# Editing a nanobody against a SnoaL-like protein

The target was a SnoaL-like domain-containing protein from Actinomycetes, possibly one domain of a longer chain. The binder was a 118-residue nanobody (VHH).

Target sequence: MSDVAAILTGMDRHDGARQRTERAAREHVAAFNAHDTARLLAGFTADARWATGQDVFVGTAALADVFDAGLWALDPALEVLSLVVGEDRAAAELRETLTFDGEVRTFTVAVFLDVDGDGLIRRGRVYREGSADLD

Starting nanobody: QVQLVESGGGLVQPGGSLRLSCVASGFNIRAYVMNWFRQAPGKEREFVAGVFVLLDITYYADSVKGRFTVSRDDAKNTVYLQMNSLKPEDTGVYYCKRQSSRNKADLWGQGTQVTVSS

Predicted complex (target, then binder):
């Protein structure tokens, strides 16, 4: 294999890894917006770790409880505002809307996702802050 | 059995403070969205504040923002509403509520009366 061919092969693997990571991030958002717990969990490794606030949830059973019991009750929606994609990590700025008994509230959320070689999320961190907007 | 019991209401002068409690039985508040509503005489119930305990998300109606704070004590399975700088228009029965999805009935407490009068 020539030096050029080796470089091009390495570039294809990097592009494939980025595409896989972006697909995982966008599928996470799509499954979330469908409020489909089974579809959402299919995107995680069995031992995935998810951090939000002061809590860490480990495993898909713990994640299912967060979604089914409480989160879907807020009728949440996510809009991707920006997405930065690496080979095994994605960072997203999201507009999140939540409904507190008929009153819709909007938040800006930052999410960092670590994605494995099979396209599954193994770690996630969510930052949800006060309501200041750049605009 | 599943229930919510509010307490801590009372009579207070304008500018005063009250702290309401909502004790939940039969379920873990950590897994649910917990809200405060109020109802003034002759009016419909209106949203005041909410918390999703598990994700530590809080939100407030514009009319109480900066004056009211929702908090919780997970070990006591209790949600609190700290009400500061109270105004006569804050008068009403305050209800604790466990929010359900759009198509399902919510769980309500029986309410606690708050009266702000000069």
């Amino acid at each position: 294999m020539s030096d050029v061919a080796a470089i091009l092969t390495g570039m294809d693997r990097h592009d494939g890894a980025r595409q896989r990571t972006e697909r995982a991030a966008r599928e996470h958002v799509a499954a979330f917006n469908a409020h489909d717990t089974a579809r959402l969990l299919a995107g995680f490794t069995a031992d995935a770790r998810w951090a939000t606030g002061q809590d860490v949830f480990v495993g898909t059973a713990a994640l299912a409880d967060v979604f089914d019991a409480g989160l879907w009750a807020l009728d949440p929606a996510l809009e991707v505002l920006s997405l930065v994609v690496g080979e095994d990590r994605a960072a997203a700025e999201l507009r999140e809307t939540l409904t507190f008994d008929g009153e819709v509230r909007t938040f800006t959320v930052a999410v960092f996702l670590d994605v494995d070689g099979d396209g599954l999320i193994r770690r996630g961190r969510v930052y949800r802050e006060g309501s200041a907007d750049l605009d | 059995q599943v229930q919510l019991v509010e307490s801590g209401g009372g009579l207070v002068q304008p500018g005063g403070s009250l702290r309401l409690s909502c004790v939940a039985s039969g379920f873990n508040i950590r897994a649910y969205v917990m809200n405060w509503f109020r109802q003034a005489p002759g009016k419909e119930r209106e949203f005041v504040a909410g918390v999703f305990v598990l994700l530590d998300i809080t939100y407030y109606a514009d009319s109480v923002k900066g004056r009211f704070t929702v908090s919780r004590d997970d070990a006591k399975n209790t949600v609190y509403l700290q009400m500061n700088s109270l105004k006569p228009e804050d008068t009403g029965v305050y209800y604790c509520k466990r929010q359900s999805s759009r198509n399902k009935a919510d769980l309500w407490g029986q309410g606690t009366q708050v009266t702000v009068s000069s």

The site combined a helical stretch of the target, from D65 to L74, with strand residues including D55, F57, L98, F100, R105 and R128, and loop residues H35 and D101. Numbering is sequential along each chain, without an antibody scheme.

All structures and outcomes here are computed predictions, untested by experiment. Each design was made from, and compared with, the working design, meaning the best so far.

## 1. S100F

With S100F in CDR3, predicted binding was essentially unchanged, and the starting nanobody remained the working design. The serine had only grazed target A73. The phenylalanine could not be placed reliably, so there was no evidence that its ring found a partner.

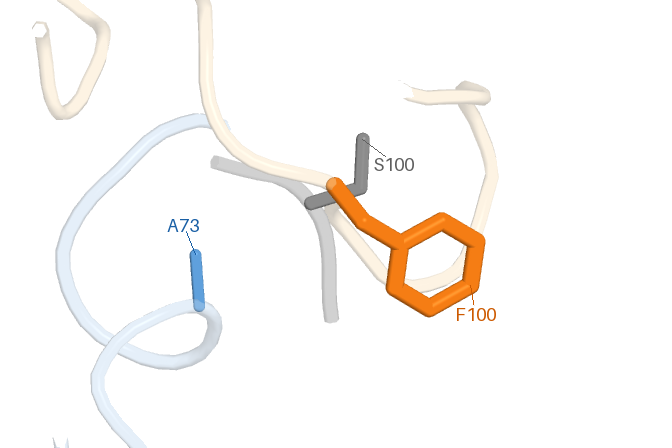
The S100F edit near target A73, with the old side chain gray, the new one orange and target residues blue. In every panel, a dashed line is a polar contact in that particular model; the text goes by what most predictions agree on, which may be fewer bonds.

## 2. R30Y

R30Y in CDR1 left predicted affinity about level and was not kept. The arginine had formed a salt bridge with target D55, whereas the tyrosine rested against target F57. An aromatic contact may have roughly compensated for the lost charge pair.

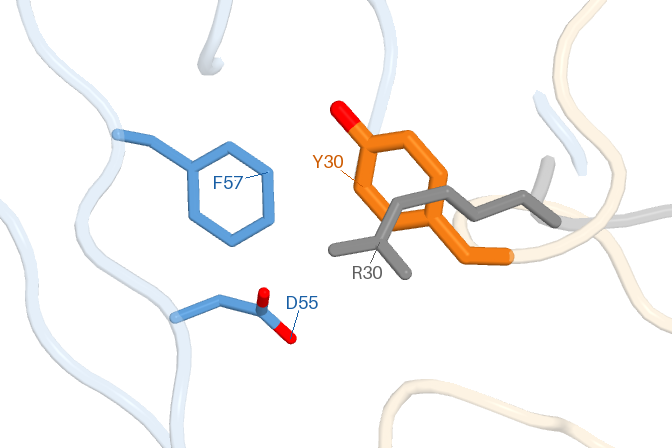
The R30Y edit with target D55 and F57.

## 3. F52G

The CDR2 edit F52G was inferior by the score and was dropped. The phenylalanine had lain against G70, L71 and L74 in the target's helical stretch. The glycine's position was uncertain, but having no side chain, it presumably left this nonpolar patch uncovered.

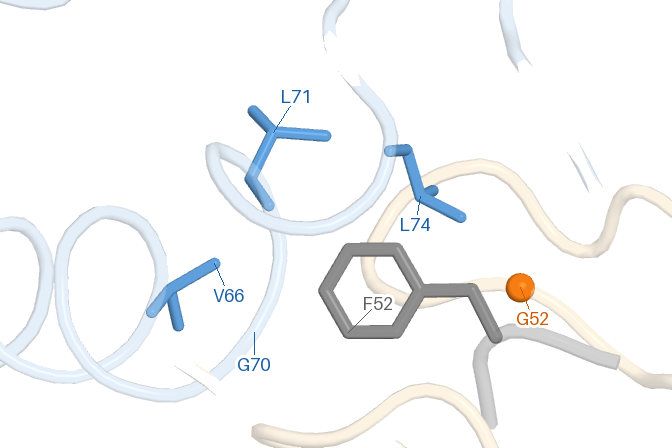
The F52G edit with target V66, G70, L71 and L74.

## 4. L54I

L54I in CDR2 made little difference to predicted binding, so leucine stayed. Both isomers touched target F57 and V66, suggesting that this hydrophobic spot tolerated either branching pattern.

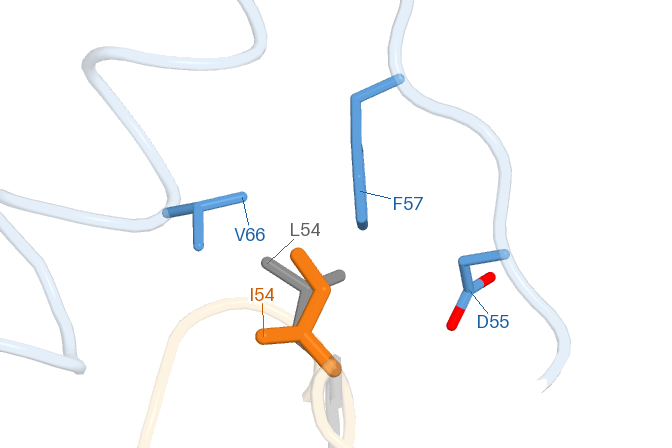
The L54I edit with target D55, F57 and V66.

## 5. I57L

After I57L, also in CDR2, the modelled interface was about as good as before, and the edit was set aside. The isoleucine had contacted target L98 and R128, while the leucine kept only R128. The L98 contact apparently contributed little.

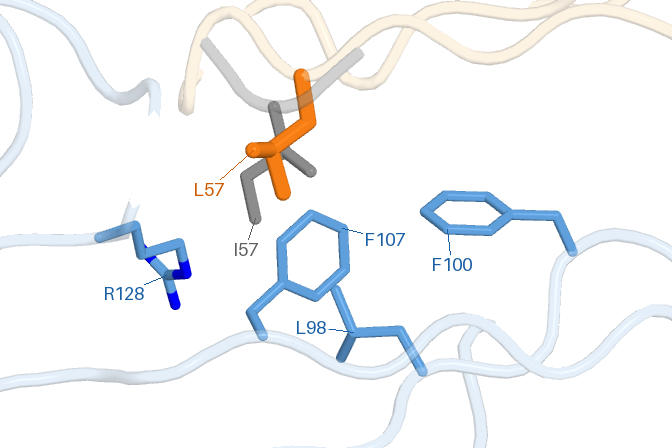
The I57L edit with target L98, F100, F107 and R128.

## 6. F52V

F52V gave much the same predicted affinity and was not adopted. The valine held on to target L74, gave up G70 and L71, and reached target F100. Elsewhere, binder S101 gained a hydrogen bond to the backbone of target D68 and a contact with A69, while binder V33 lost target F100 and binder I57 lost target L98. These gains and losses may have balanced out.

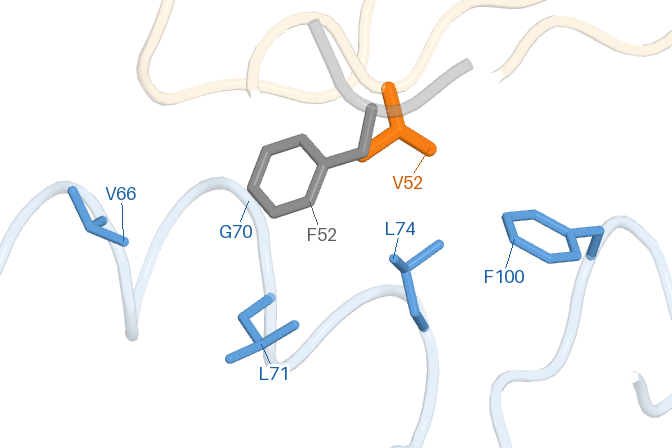
The F52V edit with target V66, G70, L71, L74 and F100.

## 7. S100Y

Predicted binding was effectively unchanged by S100Y, leaving the starting nanobody in place. Like the serine, the tyrosine merely brushed target A73. Neither aromatic residue tried here showed a useful contact, which suggested that this CDR3 position lay at the edge of the interface.

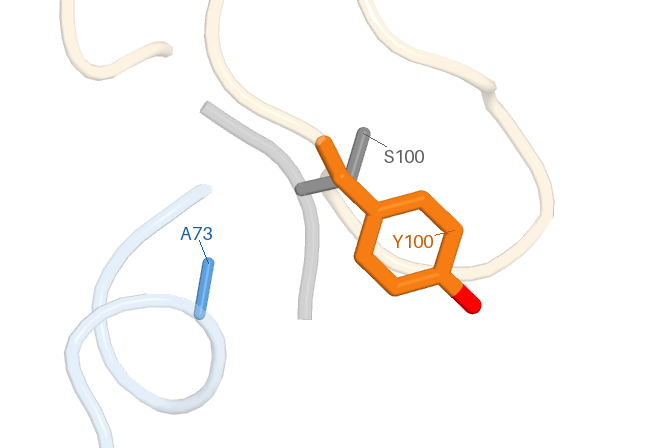
The S100Y edit with target A73.

## 8. Q99K

Q99K in CDR3 raised predicted affinity and became the working design. The glutamine had hydrogen-bonded to the backbone of target A73 and leaned against D101. The lysine instead packed against A73. Meanwhile binder I57 moved from target L98 to F100, and binder V33 lost its contact with that phenylalanine.

A positive charge may have suited the neighborhood of acidic target D101, but the lysine formed no salt bridge in this model, and the contacts did not clearly explain the gain.

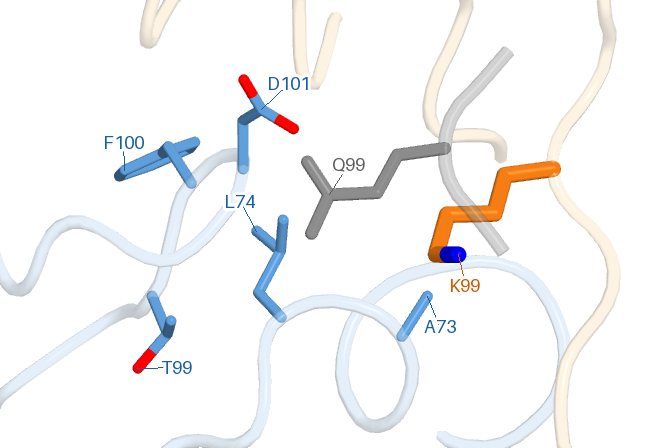
The Q99K edit with target A73, L74, T99, F100 and D101.

## 9. A31L

Adding A31L in CDR1 improved predicted binding greatly, and the working design became Q99K + A31L. The alanine had made only glancing contact with target V66, A69 and G70. The leucine packed against target F57 and D65, although binder L54 lost its contact with V66.

Position 31 also made a backbone-to-backbone hydrogen bond with target G70, as it had in the starting nanobody. The likeliest source of the gain was the longer nonpolar side chain filling space between strand and helix that alanine could not reach.

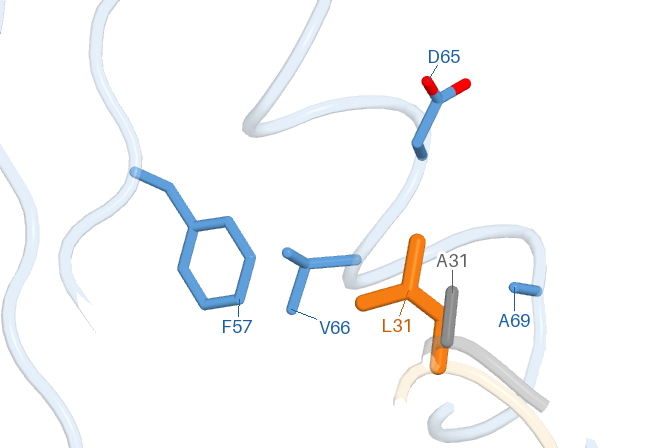
The A31L edit with target F57, D65, V66 and A69.

## 10. F52T

F52T was neither superior nor inferior by the score, and phenylalanine was retained. Like the similarly shaped valine, threonine touched target L74 and F100 in place of the ring's G70, L71 and L74. A small branched residue thus seemed able to offset leaving part of the helix by reaching the strand.

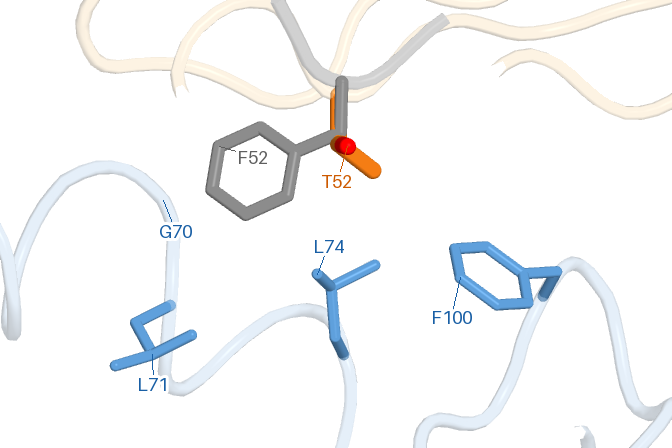
The F52T edit with target G70, L71, L74 and F100.

## 11. Y59E

The modelled interface deteriorated with Y59E in CDR2, and the edit was discarded. The tyrosine had packed against target F100. The glutamate formed a salt bridge with target R105 but also sat near the like charge of E103.

Binder T58 lost its backbone hydrogen bond to target R105, and framework F47 lost contact with target D101. Binder L31 gained target V66, and binder K99 gained target L74 and a salt bridge with D101. The new charge pairs probably could not make up for the repulsion and the lost packing and hydrogen bond.

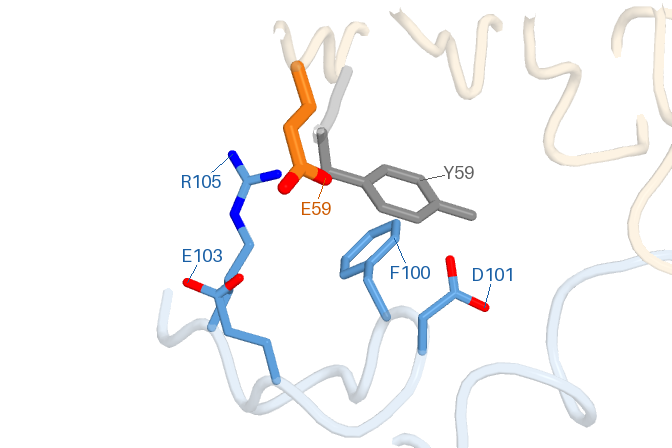
The Y59E edit with target F100, D101, E103 and R105.

## 12. Y32H

Y32H in CDR1 held predicted affinity roughly steady and was not carried forward. Tyrosine and histidine both lay against target A69, so either flat ring appeared sufficient to cover that small side chain.

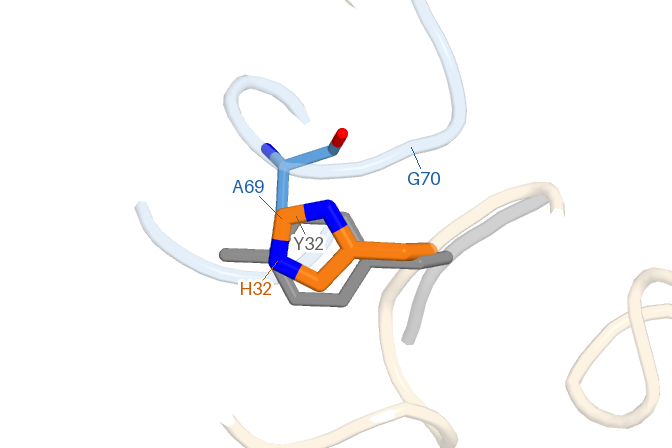
The Y32H edit with target A69 and G70.

## 13. L55V

The design with L55V in CDR2 was expected to be a weaker binder, so leucine remained. The leucine had packed against target R128, and the valine touched both R128 and L98. The contacts did not account for the decline, though a shorter side chain may have fitted less snugly.

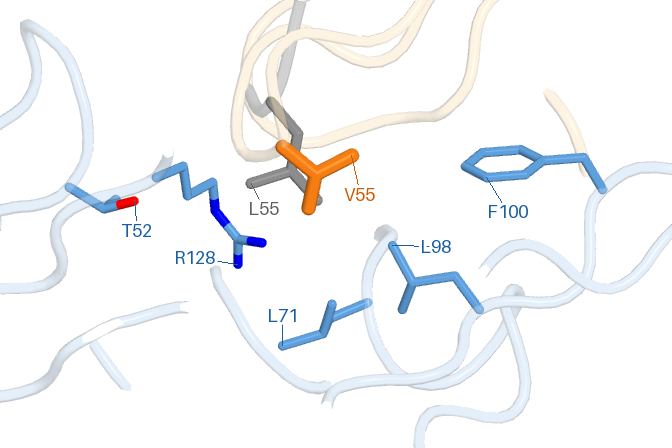
The L55V edit with target T52, L71, L98, F100 and R128.

## 14. F52Y

Predicted binding improved with F52Y, making the working design Q99K + A31L + F52Y. The tyrosine covered target G70, L71 and L74, just as phenylalanine had. Glycine's lack of a side chain lets a flat ring approach a helix closely, which could suit both residues. No hydrogen bond appeared for the added hydroxyl, so tyrosine's advantage was unexplained.

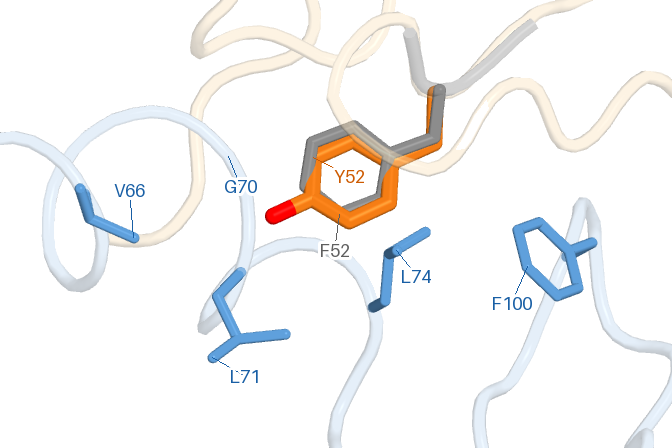
The F52Y edit with target V66, G70, L71, L74 and F100.

## 15. Y52I

Y52I brought much lower predicted affinity, and tyrosine was kept. The isoleucine touched target L74 and F100 but left G70 and L71. Binder V33 also lost target G70, and binder T58 lost its backbone hydrogen bond to target R105, while binder L54 gained target T52.

Valine and threonine had made the same direct contacts without penalty, though they were compared with phenylalanine, a lower bar. That difference and the losses elsewhere may have contributed to the large drop.

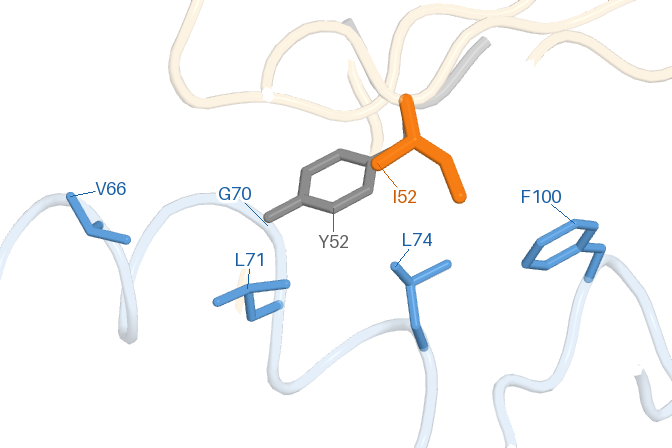
The Y52I edit with target V66, G70, L71, L74 and F100.

## The final design

The best design was Q99K + A31L + F52Y. It was expected to be a far stronger binder than the starting nanobody, and its interface was modelled with confidence.

Final nanobody: QVQLVESGGGLVQPGGSLRLSCVASGFNIRLYVMNWFRQAPGKEREFVAGVYVLLDITYYADSVKGRFTVSRDDAKNTVYLQMNSLKPEDTGVYYCKRKSSRNKADLWGQGTQVTVSS

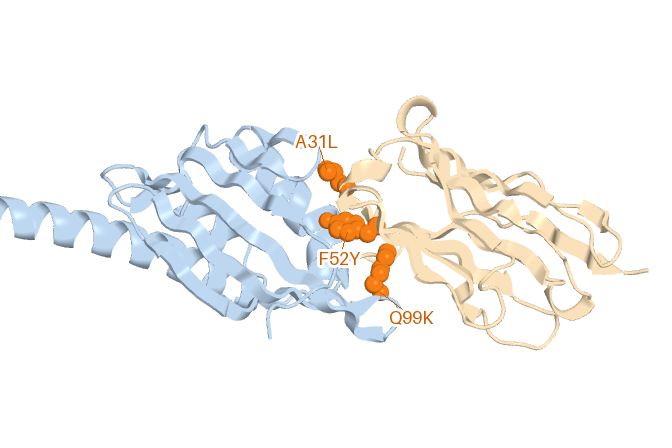
The final complex, with the target pale blue, the binder pale orange and the side chains that differ from the start as orange spheres.

## What this target wants from a binder

The predictions favored close packing along the target's helical stretch and neighboring strands. The largest gain came from leucine at binder position 31, reaching target F57 and D65. At binder position 52, tyrosine over target G70, L71 and L74 did best, while valine and threonine only matched phenylalanine. At binder position 99, lysine beside target A73 was preferred to glutamine.

The models also favored keeping binder L55 against target R128 and binder Y59 against target F100. Binder positions 30, 32, 54 and 57 each tolerated the one alternative tried, and aromatic residues at binder position 100 added nothing.

The predictions argued against glycine or isoleucine at binder position 52, valine at 55, and glutamate at 59, where a salt bridge with target R105 came with an acidic neighbor, E103.